Designing a nanobody against the carrier domain of tyrocidine synthase 3

The target was the carrier domain of Brevibacillus parabrevis tyrocidine synthase 3: APRNEWEAKLAAIWESVLGVEPIGVHDHFFELGGHSLKAMHVISLLQRSFQVDVPLKVLFESPTIAGLAPLVAAAR

The starting nanobody, numbered sequentially along its chain, was: DVQLVESGGGLVQAGGSLGLSCAASGTISEVLFMGWYRQAPGKQREMVATSRRGYSPLYADSAKGRFTISRDNAKNTVYLQMNSLKPEDTAVYYCNYIIKDRGGDVNEYWGQGTQVTVSS

Predicted starting complex, target first:
């Protein structure tokens, strides 16, 4: 389960993009049905709607909510 | 589009209680996230409480045991009941929603803020 605000927000975004719920904070984006186009969608939502500029490669390198959340929080 | 309307702030003596509410209106397909944040002068905005359908609420340590977040999904409204208020709770309180529209776009919305002032 999400442990902080950014894990909760990322889980909500991932659930919406992937069409899968619930999503655990250690679940891997690409094991849940994610792929390059959906990854780009997530990054675009973070940039456009949340003013967070995180490179797409970060999602491939840190493909869990737990790994991504601190990076998103720091970029904000 | 979507509008958030906050209410319930004000001036209260230490030890008192206030209830905040925030209603979302407009073109809403699904509410993905509701939350309360606060910002005291000279400080960064901080999370107070969050709510997602089907999940237990999250609370900041400073709020646990004193504040309760709740929601009315039919009215797209989130509430924050604040009890045992302290002067350090003085801040502008903001509601925060993540909303999916009918086109599938996901956006974050913030209320304009409501002042809560707790006098000693």
């Amino acid at each position: 389960a999400p442990r902080n605000e950014w894990e909760a927000k990322l889980a909500a975004i991932w659930e919406s993009v992937l069409g899968v719920e619930p999503i655990g904070v250690h679940d891997h984006f690409f094991e849940l049905g994610g792929h390059s186009l959906k990854a780009m969608h997530v990054i675009s939502l973070l940039q456009r709607s949340f003013q967070v500029d995180v490179p797409l490669k970060v999602l491939f390198e840190s493909p869990t909510i737990a790994g991504l959340a601190p990076l998103v929080a720091a970029a904000r | 589009d979507v509008q958030l309307v906050e209410s319930g702030g004000g001036l209260v003596q230490a030890g008192g209680s206030l209830g905040l509410s925030c209603a979302a209106s407009g073109t809403i397909s699904e509410v993905l996230f509701m939350g309360w944040y606060r910002q005291a002068p000279g400080k960064q905005r901080e999370m107070v409480a969050t709510s997602r359908r089907g999940y237990s609420p999250l609370y900041a340590d400073s709020a646990k045991g004193r504040f309760t977040i709740s929601r009315d999904n039919a009215k797209n409204t989130v509430y924050l009941q604040m009890n045992s208020l302290k002067p350090e709770d003085t801040a502008v309180y903001y509601c925060n929603y993540i909303i999916k529209d009918r086109g599938g776009d996901v956006n974050e919305y913030w209320g304009q803020g409501t002042q809560v002032t707790v006098s000693s």

All structures and outcomes here came from computation, not from experiment.

1. The first mutant put leucine in place of Phe33, serine in place of Arg52 and arginine in place of Glu108. Phe33 had touched target Ala8 and Lys9; salt bridges had joined Arg52 to target Glu15, and Glu108 to target Lys9 and Arg76. The predicted result was a large loss of binding. No reliable complex emerged, perhaps because those bridges were gone and Arg108 faced positive charges.

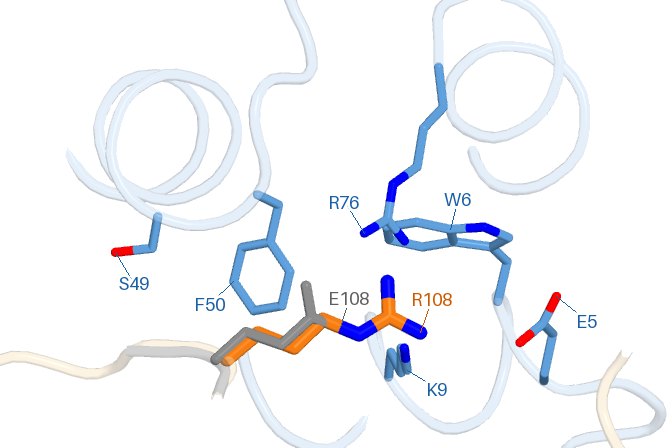
Arginine in place of Glu108, overlaid on the earlier pose near target Lys9 and Arg76, with the old side chain gray, the new orange and target residues blue. Each close-up shows one of several predicted models, with close polar atoms joined by dashes; the text goes by what most predictions agree on, which may be fewer bonds.

2. Next came leucine in place of Phe33, tyrosine in place of Arg52 and arginine in place of Gly54, which alone had lacked a steady contact. The nanobody was now predicted to bind more readily, and became the running best. Leu33 kept its predecessor's contacts, while Arg54 made none. Tyr52 hydrogen-bonded to target Glu15 and reached target Pro2, and binder Arg53 took over the salt bridge, so broader packing may have helped.

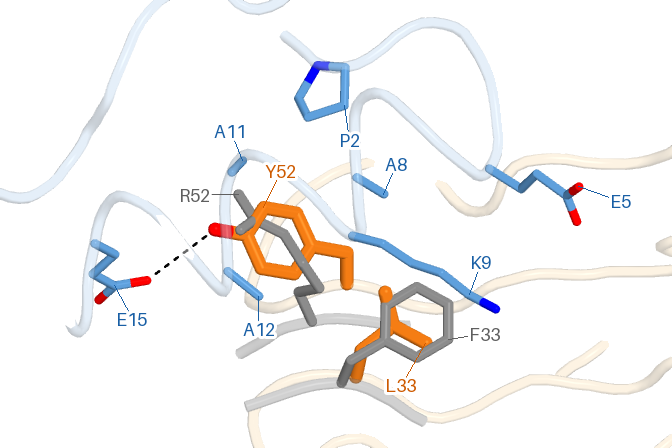
Tyrosine in place of Arg52 and leucine in place of Phe33, near target Ala8, Lys9 and Glu15.

3. This mutant carried tyrosine in place of Leu32, arginine in place of Tyr55 and leucine in place of Lys100. These had touched, respectively, target Ala12, the Ala1–Pro2 pair and Ser16. Together they shifted predicted binding very unfavorably. With no dependable pose, the cause stayed unclear.

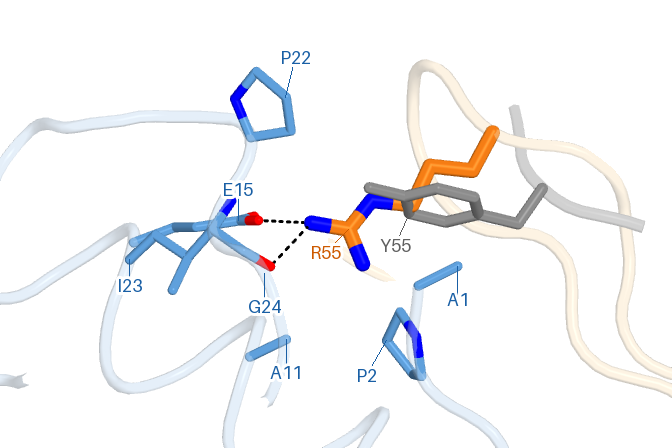
Arginine in place of Tyr55, near target Ala1 and Pro2.

4. Arginine went in place of Tyr52, which had covered target Pro2, Ala8, Ala11 and Ala12, and threonine in place of Asp105, partner of target His41 and Arg48. Engineered into the running best, the pair loosened modelled binding. Arg52 paired with target Glu15 but lost the packing, and Thr105 only grazed target Ser49; either loss could have mattered.

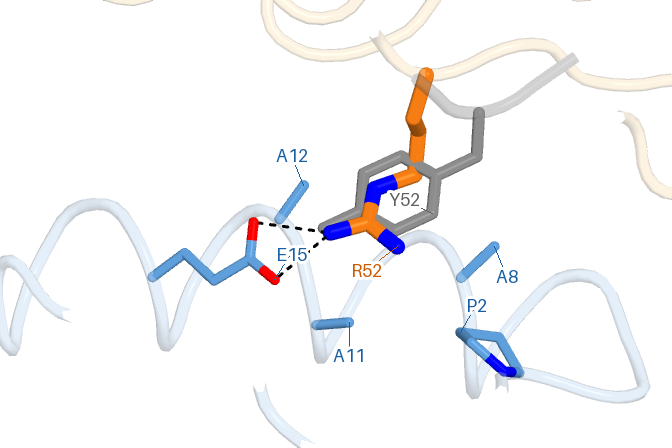
Arginine in place of Tyr52, near target Ala8 and Glu15.

5. Glutamine went in place of Leu33, which had touched target Ala8 and Lys9, and serine in place of Val106, which had rested against target Phe50. They rendered the binder far less sticky in the prediction. No convincing complex formed, plausibly because two nonpolar contacts had turned polar.

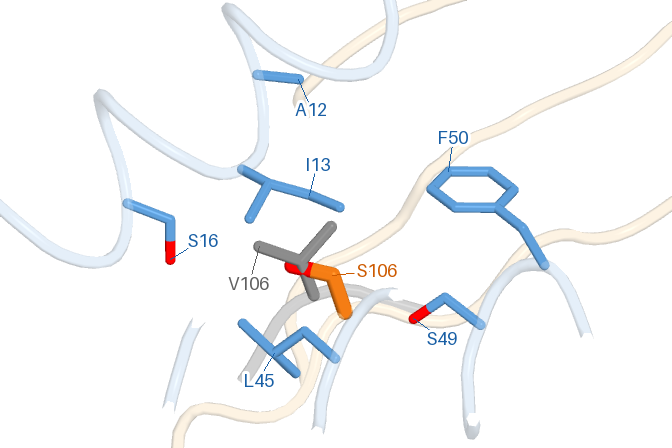
Serine in place of Val106, near target Ser49 and Phe50.

6. Arginine in place of Tyr52 and threonine in place of Asp105 returned, with leucine in place of Ile98, a neighbor of target Lys9 and Phe50. The computed result was weaker binding. Leu98 kept both contacts, pointing again toward the lost tyrosine packing or aspartate interactions.

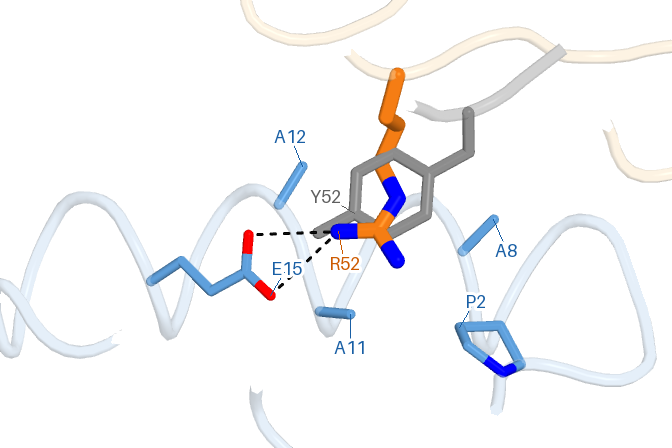
Arginine in place of Tyr52, near target Ala11, Ala12 and Glu15.

7. Tyrosine in place of Leu32 and leucine in place of Lys100, by target Ala12 and Ser16, now accompanied alanine in place of the noncontacting Met34. The nanobody was predicted to bind about as before, so the running best stood. Leu100 left the interface while Tyr32 touched both target residues, perhaps compensating. This suggested that Arg55 had contributed to mutant 3's loss, in that particular setting.

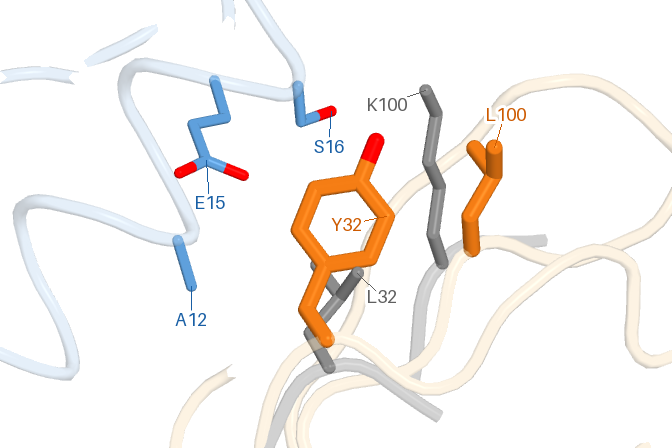
Tyrosine in place of Leu32 and leucine in place of Lys100, near target Ala12 and Ser16.

8. Isoleucine went in place of Leu32, beside target Ala12, serine in place of the noncontacting Arg54, and glutamate in place of Val106, beside target Phe50. Placed in the running best, they shifted computed binding sharply downward. No trustworthy pose was found; burying a charge against nonpolar residues was a likely cost.

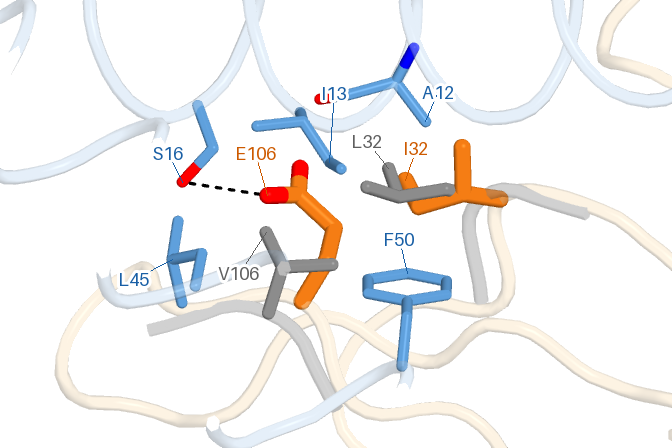
Glutamate in place of Val106 and isoleucine in place of Leu32, near target Ala12 and Phe50.

9. Leucine went in place of Tyr52, which had spanned target Pro2, three alanines and Glu15, and phenylalanine in place of Ile98, by target Lys9 and Phe50. These substitutions loosened predicted binding. Phe98 retained its contacts, but Leu52 merely brushed target Ala8 and binder Arg53 lost target Glu15, probably weakening that patch.

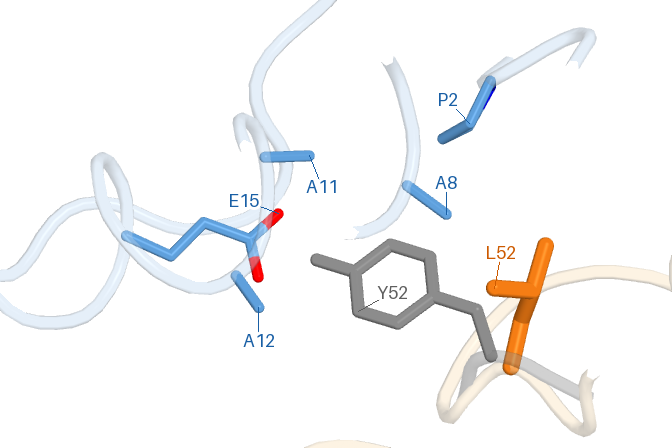
Leucine in place of Tyr52, near target Ala8 and Glu15.

10. Asparagine went in place of Arg54, which had no steady partner, and tyrosine in place of Val106, by target Ser49 and Phe50. They left the modelled binder much less sticky. It found no reliable pose, possibly because the ring was too large for valine's site.

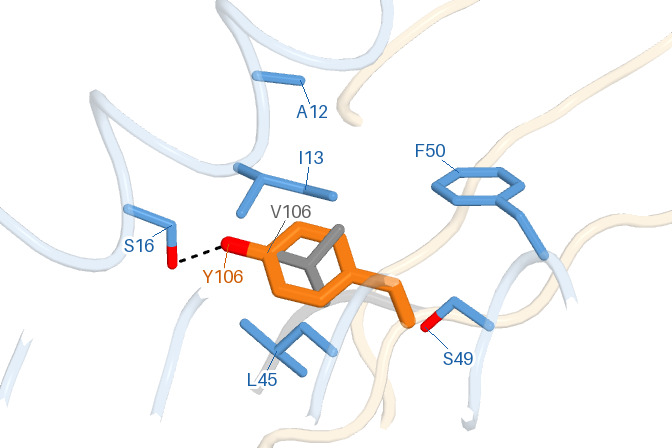
Tyrosine in place of Val106, near target Leu45 and Phe50.

11. This mutant combined tyrosine in place of Leu32, by target Ala12, isoleucine in place of Tyr52, on the target's alanines and Glu15, and valine in place of Ile98, by target Lys9 and Phe50. The predicted result was improved binding, and a new running best. Tyr32 and Val98 kept their predecessors' contacts, while Ile52 touched only target Ala8. Binder Asp105 and Val106 gained target Leu45 and Ile13, respectively, so CDR3 may have settled closer, though no single substitution could be credited.

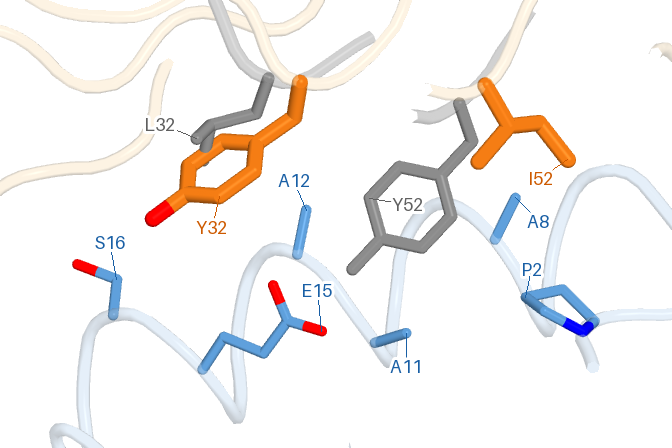
Isoleucine in place of Tyr52 and tyrosine in place of Leu32, near target Ala8 and Ala12.

12. Alanine went in place of Tyr32, which had lain against target Ala12, and arginine in place of Tyr55, against target Ala1 and Pro2. The nanobody was now predicted to bind far more readily, and both substitutions were carried forward. Ala32 scarcely reached the target and Arg55 kept target Pro2. Binder Lys100 gained target Ala12 and took over the bridge to target Glu15, while the Gly104 backbone bonded to target His41. The small alanine may have made room for Lys100, which mutant 3, also carrying Arg55, had lacked.

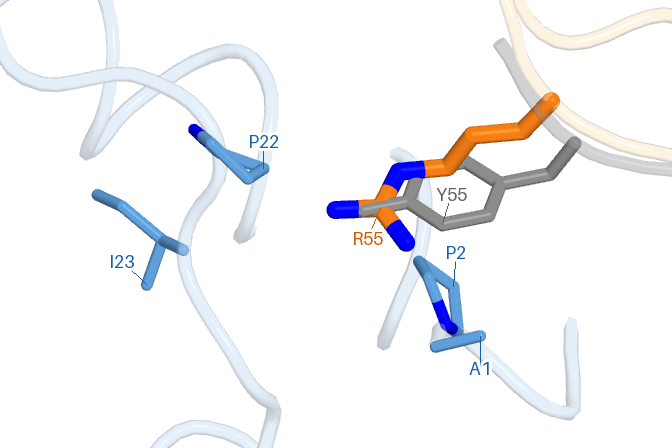
Arginine in place of Tyr55, near target Ala1 and Pro2.

13. Valine went in place of Leu58, by target Arg3 and Asn4; phenylalanine in place of Asp105, paired with target Arg48; and tryptophan in place of Val106, among target Ile13, Leu45 and Phe50. The combination shifted predicted binding very unfavorably. No credible complex remained, perhaps through crowding by tryptophan and loss of the salt bridge.

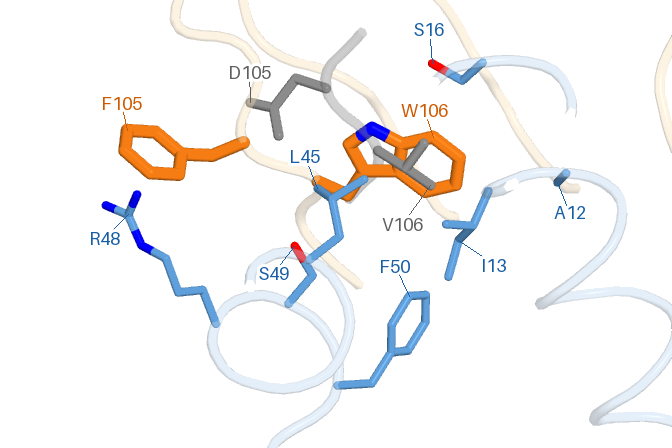
Tryptophan in place of Val106 and phenylalanine in place of Asp105, near target Arg48 and Phe50.

14. Phenylalanine went in place of Leu58, by target Arg3 and Asn4; alanine in place of Gly104, backbone-bonded to target Ser16 and His41; and leucine in place of Asn107, hydrogen-bonded to target Ser49. Together they loosened computed binding. Phe58 added target Pro2, but binder Ile52 and Arg55 lost packing and those bonds to target Ser16 and Ser49 disappeared, probably outweighing the gain.

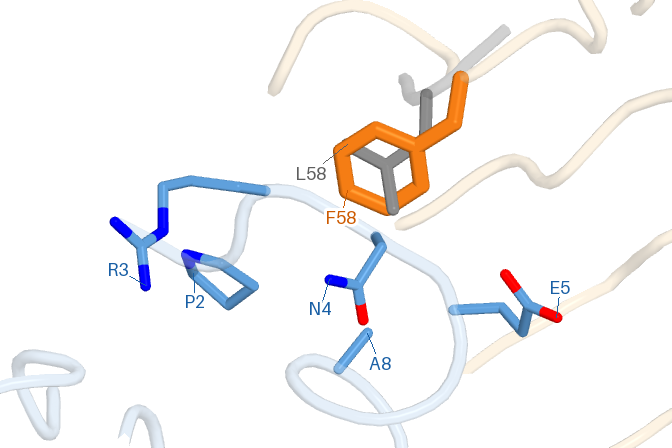
Phenylalanine in place of Leu58, near target Pro2, Arg3 and Asn4.

15. Isoleucine went in place of Arg55, by target Pro2; tyrosine in place of Leu58, by target Arg3 and Asn4; and serine in place of Asn107, by target Ser49. They made the binder far less sticky in the model. Without a dependable pose, crowding at binder position 58 and a lost hydrogen bond remained only possibilities.

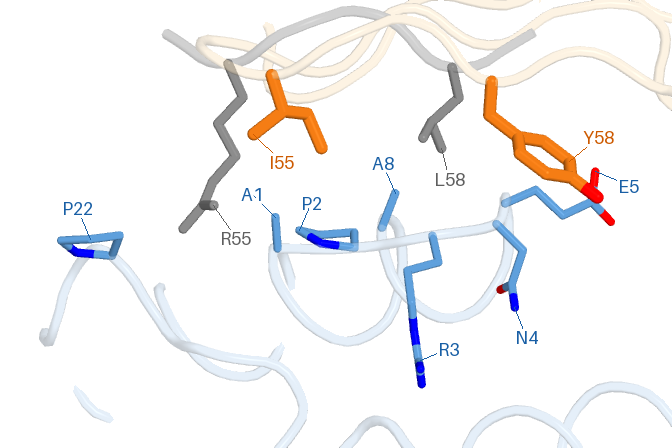
Tyrosine in place of Leu58 and isoleucine in place of Arg55, near target Pro2 and Arg3.

16. Valine went in place of Arg55, by target Pro2, and isoleucine in place of Val106, among target Ile13, Leu45 and Phe50. The predicted result was a large loss of binding. Val55 lost contact, Ile106 traded target Leu45 for Ser16, and binder Lys100 and Gly104 lost target Glu21 and His41, respectively. Even one extra carbon may have displaced CDR3, although Val55 could share the blame.

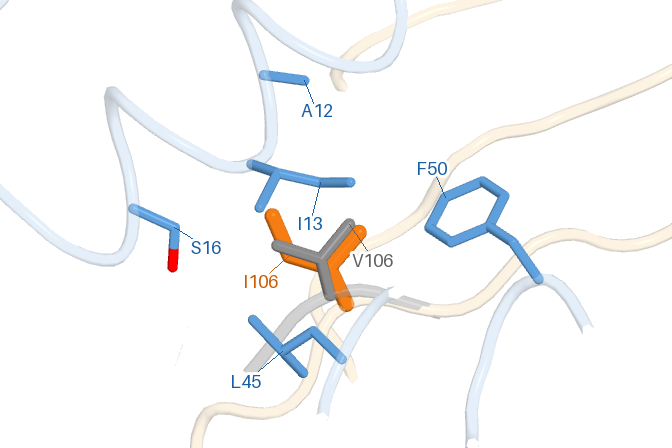
Isoleucine in place of Val106, near target Ile13, Ser16 and Phe50.

17. Threonine went in place of Ala32, which had grazed target Ala12, and glutamine in place of Leu58, by target Arg3 and Asn4. The nanobody was now expected to bind much less readily. Thr32 still made little contact, and Gln58 bonded to the backbone of target Pro2. Binder Lys100 lost target Ala12 and Glu15, and binder Tyr37 its bond to target Lys9, suggesting a disturbance across the interface.

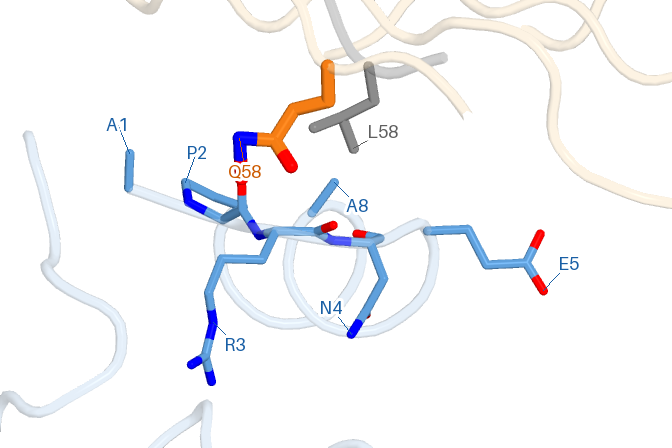
Glutamine in place of Leu58, near target Pro2, Arg3 and Asn4.

The best design overall was mutant 12, predicted to bind far better than the start, with Ala32, Leu33, Ile52, Arg54, Arg55 and Val98 as its substitutions: DVQLVESGGGLVQAGGSLGLSCAASGTISEVALMGWYRQAPGKQREMVATSIRRRSPLYADSAKGRFTISRDNAKNTVYLQMNSLKPEDTAVYYCNYVIKDRGGDVNEYWGQGTQVTVSS

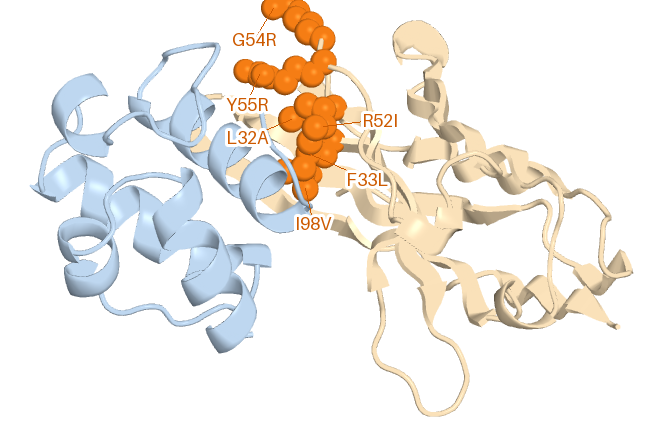
The final complex, with the target pale blue, the binder pale orange and side chains that differ from the start as orange spheres.

For this target, the predictions favored compact nonpolar side chains at the center: Leu33 and Ile52 on target Ala8, Val98 on target Lys9 and Phe50, and Val106 among target Ile13, Leu45 and Phe50. Leu58 lay along target Arg3 and Asn4, Arg55 on target Pro2, and the unvaried framework residues Tyr37 and Met47 on target Glu5.

Around these, they favored complementary charges: Lys100, with a small residue at position 32, for target Glu15 and Glu21, Asp105 for target Arg48, and Glu108 for target Lys9. Binder Gly104 and Asn107 supplied hydrogen bonds.

They disfavored mutants that removed either of those binder acids, replaced Leu58, or made position 106 larger, polar or charged. Because substitutions always came in groups, each of these preferences remained an inference.